Stepwise mutation of a nanobody against the arginine repressor

The target was the arginine repressor from Gammaproteobacteria.

Target sequence: MDNRDVVSGHRKLALLQLLQQDPDYSINDTLLQQLLAAQGHGVSIAVVRADMAWLEQLSLLSISYLPGCYVAVLRSEGLDVASGISVVPGIARPRPV

Starting nanobody, numbered sequentially along the chain: EVQLVESGGGLVQPGGSLRLSCAASGFIIGHYKMSWVRQAPGKGLEWIGRIGFRGKAYYNPSLKSLVTISRDNSKNTLYLQMNSLRAEDTATYYCARLGYTGLGYFYAMDIWGQGTTVTVSS

Modelled complex:
């Protein structure tokens, strides 16, 4: 098991959970980068955008393209993963409450 | 130099309407969530509403029927439309940019305008 795969799985969960906690269920890529870094996931914007694309391919979020930024928008399937109702390989499970 | 400048305030009669503008410079307004707040003389800040990245607005429930927030990205400008104004709507109106606080995932209003004053009086 590659440590990068474990770290990536936790970062993808954190990304979905940030969207879950946002009142609009939407956050742009630059802000996602800042918020992820505050949680210990300091990665480039390219990595954030790659995570967004990966999650979109699984229908967990959608991406709105604006001039100069990408906006992640949480889908109901992504909410289920963020809350632990669904389990997706490659995304960490949320901790028990 | 990041700036927000409100304009369009003034004296208006009860029942009237007014549109406030908030011109942004030094950043792209559509890349941020934006907010309107107001402060009546001698009172605390009252949140009016917020507009998200995709242009959907959310409002203080007590003001929802009276206000509309919109944004024109081509003019880098935020707007507040106010209708059916009453004396209690007399206040200084501020626009603010919502930014990351560094204290987790919560937003704070990190850039404020100087405000524009609306007076509702006969």
């Amino acid at each position: 098991m590659d440590n990068r795969d474990v770290v990536s799985g936790h970062r993808k969960l954190a990304l979905l959970q940030l969207l879950q906690q946002d009142p609009d269920y939407s956050i742009n890529d630059t802000l996602l980068q800042q918020l992820l870094a505050a949680q210990g996931h300091g990665v480039s914007i390219a990595v954030v955008r790659a995570d967004m694309a990966w999650l979109e391919q699984l229908s967990l979020l959608s991406i709105s393209y604006l001039p100069g930024c990408y906006v992640a928008v949480l889908r109901s399937e992504g909410l289920d993963v963020a809350s632990g109702i669904s389990v997706v390989p490659g995304i960490a499970r949320p901790r028990p409450v | 130099e990041v700036q927000l400048v409100e304009s369009g305030g003034g004296l208006v009669q009860p029942g009237g309407s007014l549109r406030l503008s908030c011109a942004a410079s030094g950043f792209i307004i559509g890349h941020y969530k934006m907010s309107w707040v107001r402060q009546a003389p001698g009172k605390g800040l009252e949140w009016i509403g917020r507009i998200g990245f995709r242009g959907k607005a959310y409002y203080n429930p007590s003001l929802k029927s009276l206000v509309t927030i919109s944004r024109d990205n081509s003019k880098n400008t935020l707007y507040l439309q106010m209708n059916s104004l009453r004396a209690e709507d007399t206040a200084t109106y501020y626009c603010a940019r919502l930014g990351y606080t560094g204290l987790g995932y919560f937003y704070a209003m990190d850039i404020w305008g100087q405000g524009t004053t609306v007076t509702v009086s006969s």

All structures and outcomes described here were computed predictions of the interface and its quality, and none was tested by experiment.

Round 1 combined the binder mutations R50K in CDR2 and Y100F in CDR3, and gave a predicted loss against the starting design. Binder R50 had formed a salt bridge with target D24, while binder Y100 had rested on the helical target residues L31 and L35. The mutant could not be placed reliably on the target, so its contacts were unknown. Both substitutions were chemically conservative, and neither could be blamed alone. The starting design remained the running best.

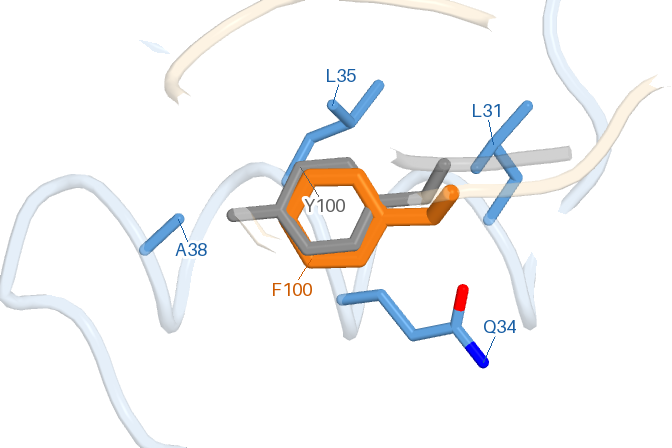
Y100F is shown with target L31, Q34, L35 and A38, with the old side chain in gray, the new one in orange and target residues in blue. The close-ups each come from a single predicted structure, whose polar contacts are dashed; the text goes by what most predictions agree on, which may be fewer bonds.

In round 2, Y58K in CDR2 and Y105L in CDR3 together produced a predicted gain. Binder Y58 had simply lain against target D24, whereas the positively charged lysine formed a salt bridge with it and a hydrogen bond to the backbone of target P23. Binder L105 kept the tyrosine's contacts with target L18, Q21 and L35, and binder Y100 acquired a hydrogen bond to target D22. The round did not separate the two mutations, and both were carried forward.

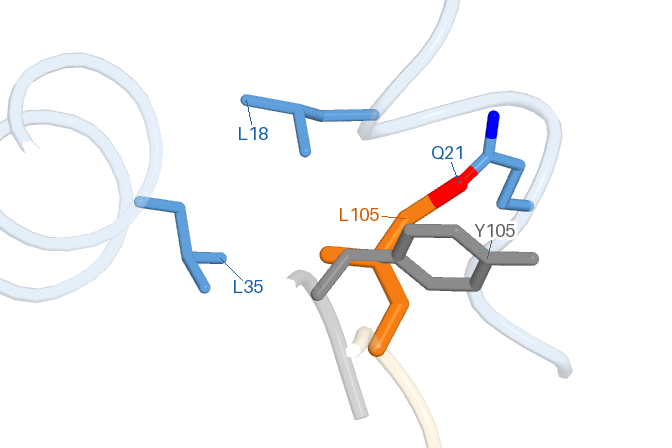
Y105L is shown with target L18, Q21 and L35.

Round 3 paired K33N in CDR1 with R54M in CDR2, and the predicted loss was large. Binder K33 had made salt bridges to target D22 and D24 and a hydrogen bond to the backbone of target S26. Binder R54 had hydrogen-bonded to target S64 and touched target V73. No dependable model of the new complex emerged. Two positive charges had been removed at once, leaving their separate effects unresolved, and the pair was discarded.

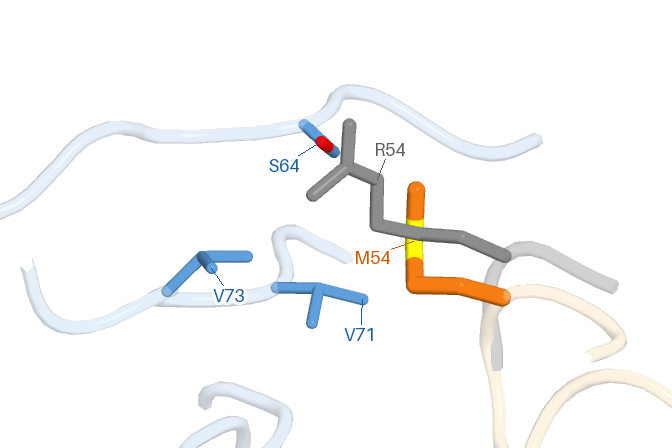
R54M is shown with target S64, V71 and V73.

F53M, tried alone in round 4, led to a predicted loss and was not kept. In CDR2, binder F53 had covered the target strand residues S26, I27, N28 and V71. Methionine still reached I27, N28 and V71 but no longer S26. It preserved the hydrophobic character of the position, although its flexible, unbranched chain may have fitted this surface less well.

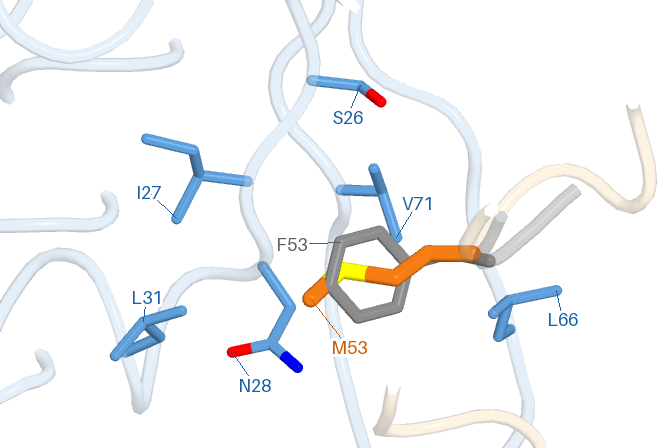
F53M is shown with target S26, I27, N28, L31, L66 and V71.

Round 5 introduced F53L with Y107I and ended in a predicted loss. In the running best, binder F53 lay on the target strands, and binder Y107 in CDR3 hydrogen-bonded to target D22 while touching P23. The mutant's position on the target was too uncertain for contacts to be assigned. An isoleucine side chain cannot supply that hydrogen bond, which offered one possible explanation, but neither mutation was isolated here. Both were dropped.

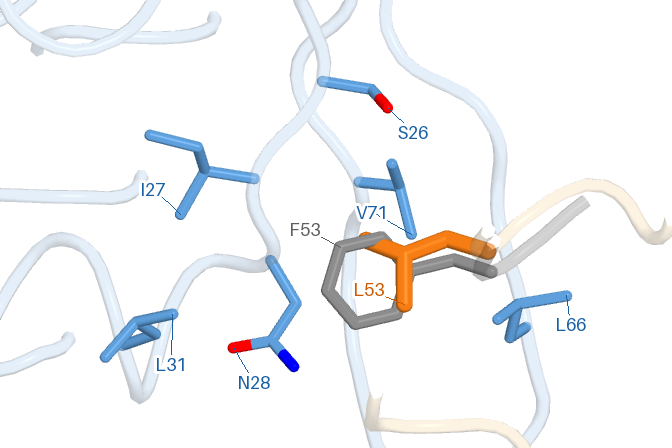
F53L is shown with target S26, I27, N28, L31, L66 and V71.

With L105F in round 6, the prediction was essentially unchanged. Binder L105 had sat against L18, Q21 and L35 on the target helices, whereas phenylalanine only grazed target P23. Giving up that packing might have been expected to carry a cost, so the contacts did not explain the result. The running best retained leucine.

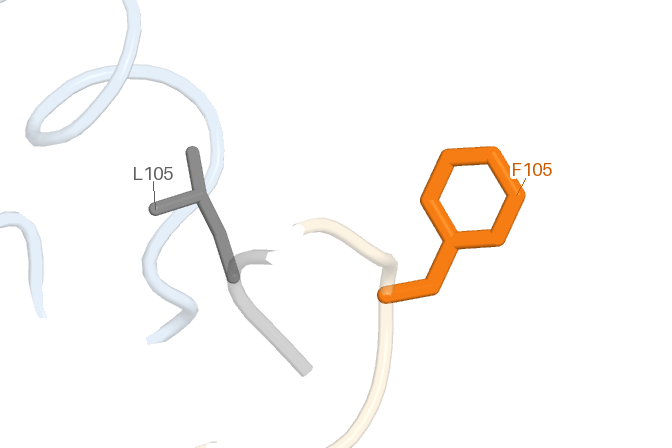
L105F is shown with the old binder laid onto the new pose and no target residue near enough to be drawn.

Round 7 tested K33N by itself, and a large predicted loss followed. The binder's lysine had engaged both target D22 and D24, and with asparagine no reliable binding arrangement was found. A short, neutral amide presumably could not replace a long, positive side chain between two carboxylates. This mutation alone was thus enough to cause a loss like that of round 3, and K33 stayed.

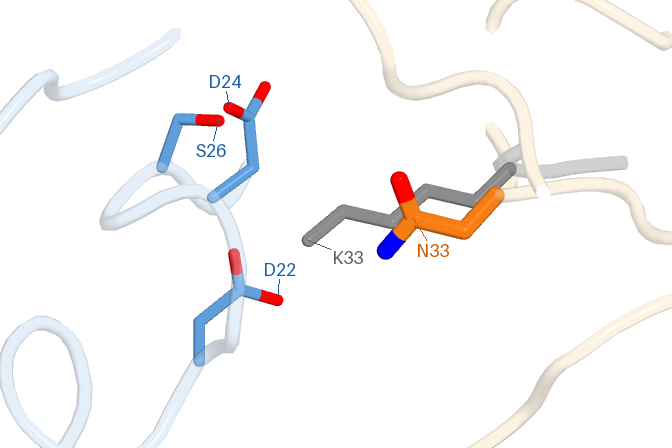
K33N is shown with target D22, D24 and S26.

Y100K, in round 8, caused a large predicted loss and was rejected. Binder Y100 had contacted target L35 and hydrogen-bonded to target D22, but the lysine variant yielded no trustworthy complex. One interpretation was that a charged group was poorly accommodated beside the target's helical leucines, even with an acidic residue nearby.

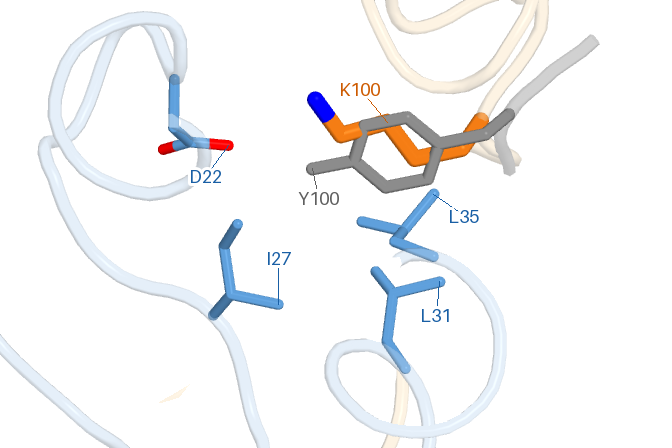
Y100K is shown with target D22, I27, L31 and L35.

In round 9, the single mutation Y107M registered a predicted loss. Methionine maintained the packing against target P23 but lacked the tyrosine's hydrogen bond to target D22. An added contact between binder Y100 and target L31 did not make up the difference. The result suggested that a hydrogen-bond donor was useful at this edge of the acidic loop, and Y107 was retained.

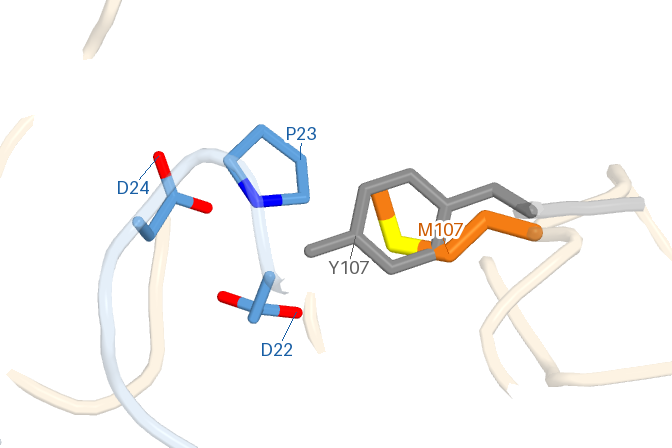
Y107M is shown with target D22, P23 and D24.

Round 10 brought together K33Y and F53N, at a large predicted loss. The mutations removed both the charge that had paired with target D22 and D24 and the hydrophobic ring that had covered target S26, I27, N28 and V71. New contacts could not be modelled with confidence. Either change could plausibly have contributed, and neither was adopted.

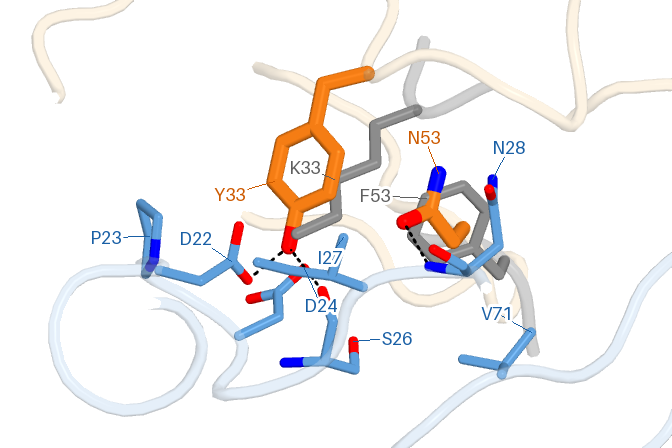
F53N and K33Y are shown with target D22, P23, D24, S26, I27, N28 and V71.

R54T, in round 11, delivered a predicted gain and entered the running best. Threonine gave up the arginine's hydrogen bond to target S64 and made only glancing contact with target S26, V71 and V73. Elsewhere, binder Y100 and Y107 both gained packing on target L31. Binder H31 lost contact with target G68, and the hydrogen bonds from binder K33 to target S26 and from binder Y100 to target D22 disappeared. The smaller residue may have let CDR3 settle against the target helix, but these mixed changes did not clearly explain the gain.

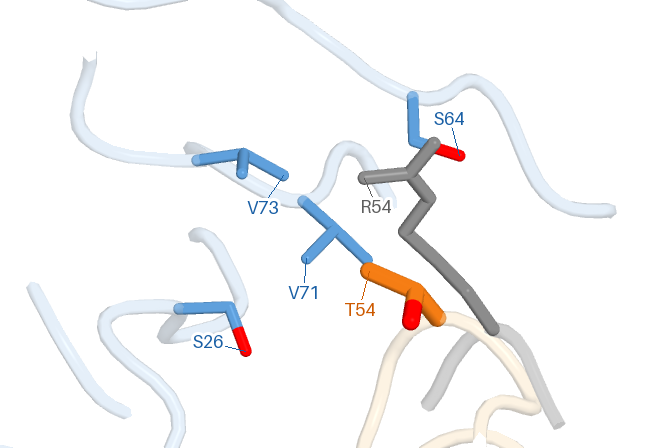
R54T is shown with target S26, S64, V71 and V73.

Round 12 applied G52K and Y107H, for a predicted loss. In CDR2, binder K52 packed against target D24, which glycine had scarcely reached, but formed no salt bridge. Binder H107 kept the hydrogen bond to target D22 while exchanging target L31 for P23. Binder K33 gained hydrogen bonds to target S26, and binder H31 regained target G68. However, binder F53, L105 and K58 lost their respective contacts with target L31, L35 and the P23 backbone. Reduced packing on the helical leucines may have outweighed the additions, and the pair was set aside.

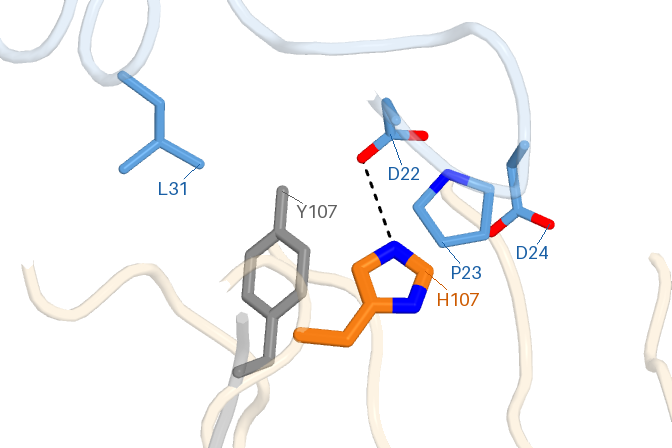
Y107H is shown with target D22, P23, D24 and L31.

K58M left the prediction about level in round 13. Methionine only brushed target D24, losing both the lysine's salt bridge to that residue and its hydrogen bond to the target P23 backbone. These interactions therefore appeared dispensable in this background, a caution against crediting them with the gain in round 2. The running best kept K58.

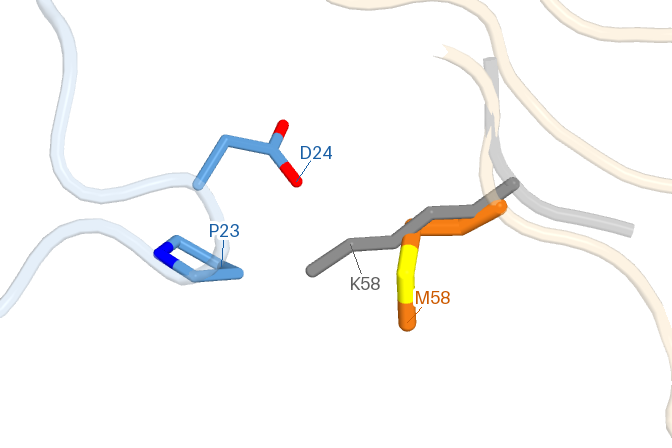
K58M is shown with target P23 and D24.

Round 14 examined F53L alone and showed no appreciable predicted change. Leucine held on to target I27, N28 and V71 but not S26 or L31, and binder H31 recovered its contact with target G68. An aromatic ring was apparently not essential. Methionine had touched the same target residues in round 4 yet fared worse, a difference that might have reflected side-chain shape or the intervening R54T mutation. Binder F53 remained in place.

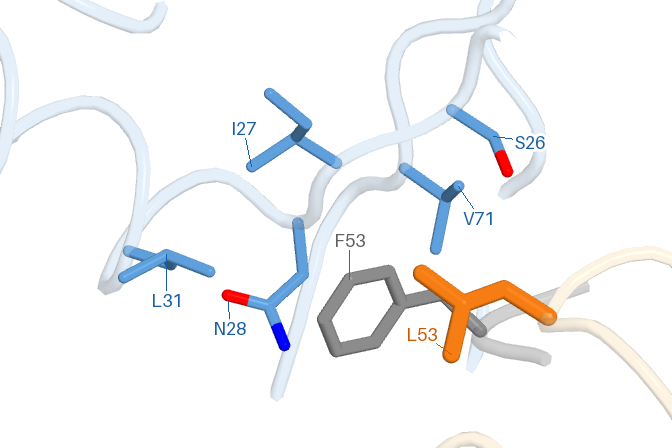
F53L is shown with target S26, I27, N28, L31 and V71.

In round 15, Y100T yielded a predicted gain and was carried forward. The binder's tyrosine had touched target L31 and L35, while threonine touched only L31, so added contact could not account for the improvement. Taken with the lysine result in round 8, this suggested that a compact, uncharged side chain suited the space beside the target helix.

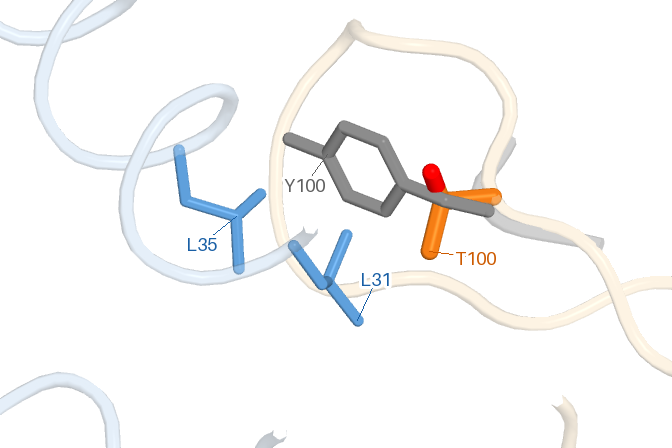
Y100T is shown with target L31 and L35.

Round 16 made the CDR3 mutation G104E, which incurred a large predicted loss. Binder G104 had lain just within reach of target L35, but glutamate sat against target P23 and the binder shifted on the target. Binder F53 lost target L31, and binder L105 lost target Q21 and D22. New hydrogen bonds from binder T101 to target D22 and from binder K33 to the target S26 backbone did not compensate. A negative charge near the acidic loop may have been unfavorable, and the mutation was discarded.

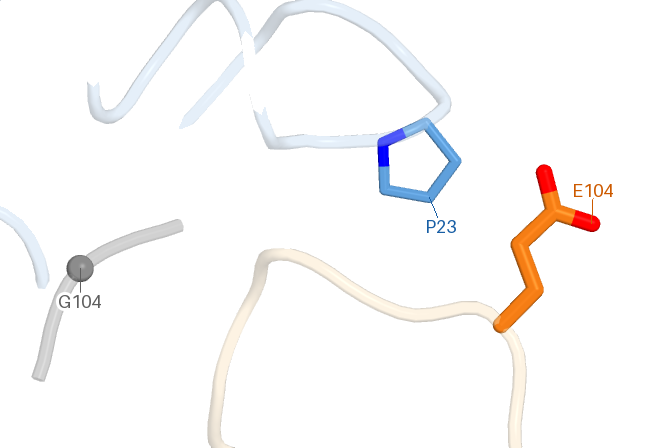
G104E is shown with target P23, with the old binder laid onto the new pose.

G30S in CDR1 and G104R in CDR3 were combined in round 17, and the result was a predicted gain. Binder S30 lightly touched target L66 and P67, where glycine had approached only L66. Binder R104, like the glycine before it, made marginal contact with target L35. These small differences did not explain the outcome. Extra positive charge might have complemented the target's acidic loop, but no new salt bridge appeared and neither mutation was tested alone. Both joined the running best.

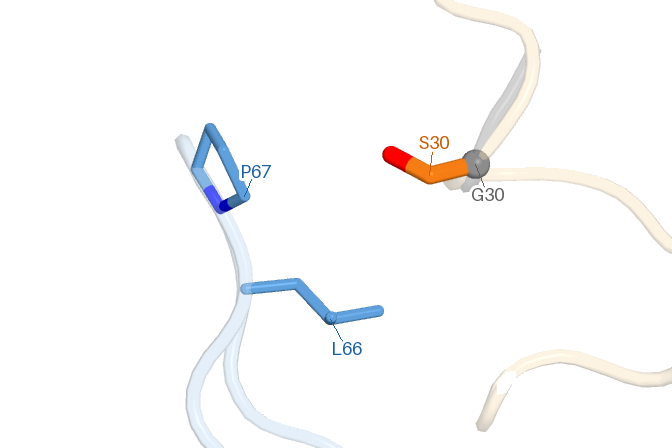
G30S is shown with target L66 and P67.

Round 18 tested K33Y alone and returned a large predicted loss. Tyrosine packed against target D22 and D24 and hydrogen-bonded to D22 and the D24 backbone, but both salt bridges were gone. Binder H31 and K58 also lost their hydrogen bonds to the backbones of target P67 and P23, respectively. Neutral polar contacts seemed unable to substitute for the charge at this position, and lysine was kept.

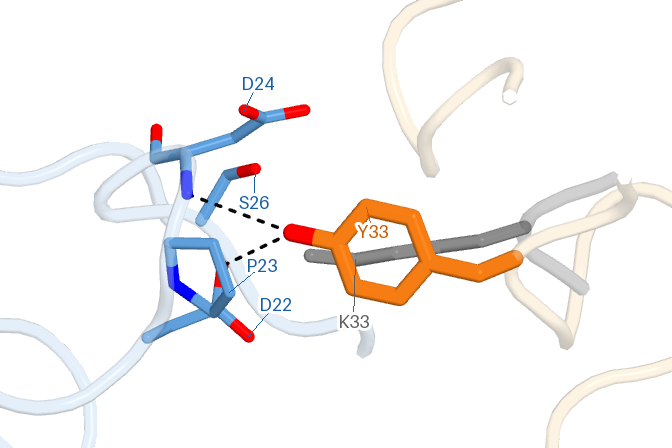
K33Y is shown with target D22, P23, D24 and S26.

The best design overall came from round 17 and carried G30S, R54T, Y58K, Y100T, G104R and Y105L. It showed a large predicted gain over the starting nanobody, and its interface was modelled with confidence.

Final nanobody: EVQLVESGGGLVQPGGSLRLSCAASGFIISHYKMSWVRQAPGKGLEWIGRIGFTGKAKYNPSLKSLVTISRDNSKNTLYLQMNSLRAEDTATYYCARLGTTGLRLFYAMDIWGQGTTVTVSS

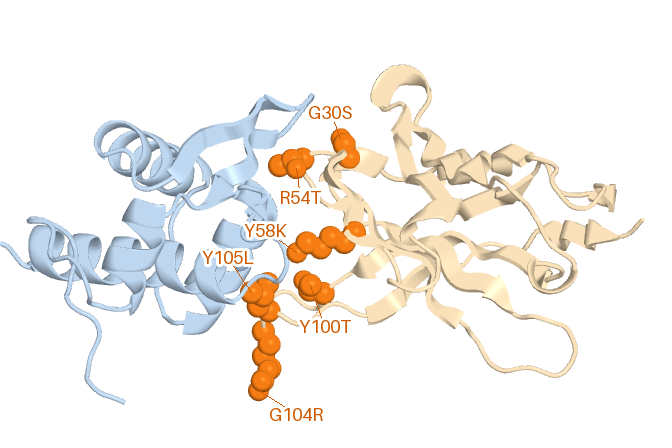
The whole final complex is shown with the target in pale blue, the binder in pale orange and the side chains that differ from the start as orange spheres.

Overall, the predictions favored a binder that met the target's acidic loop, D22 to D24, with positive charge and hydrogen-bond donors. Binder K33, bridging both aspartates, was the clearest requirement. Binder Y107 supplied a hydrogen bond to target D22, and binder R50 a salt bridge to target D24, although R50 was never varied alone. Binder K58 also engaged this loop but could be replaced by methionine with little predicted effect.

Around that polar center, the predictions favored a hydrophobic residue at binder position 53, either phenylalanine or leucine, against target I27, N28 and V71. Compact threonines were preferred to the original arginine at binder position 54 and tyrosine at 100. Binder L105 contacted target Q21, D22, I27 and L35, though phenylalanine had been tolerated there, and binder H31, which was never mutated, hydrogen-bonded to target N28 and P67. Binder S30 and R104 were supported only as a pair. The binder changes to avoid, according to the predictions, were a neutral residue at 33, methionine at 53 or 107, lysine at 100 and glutamate at 104.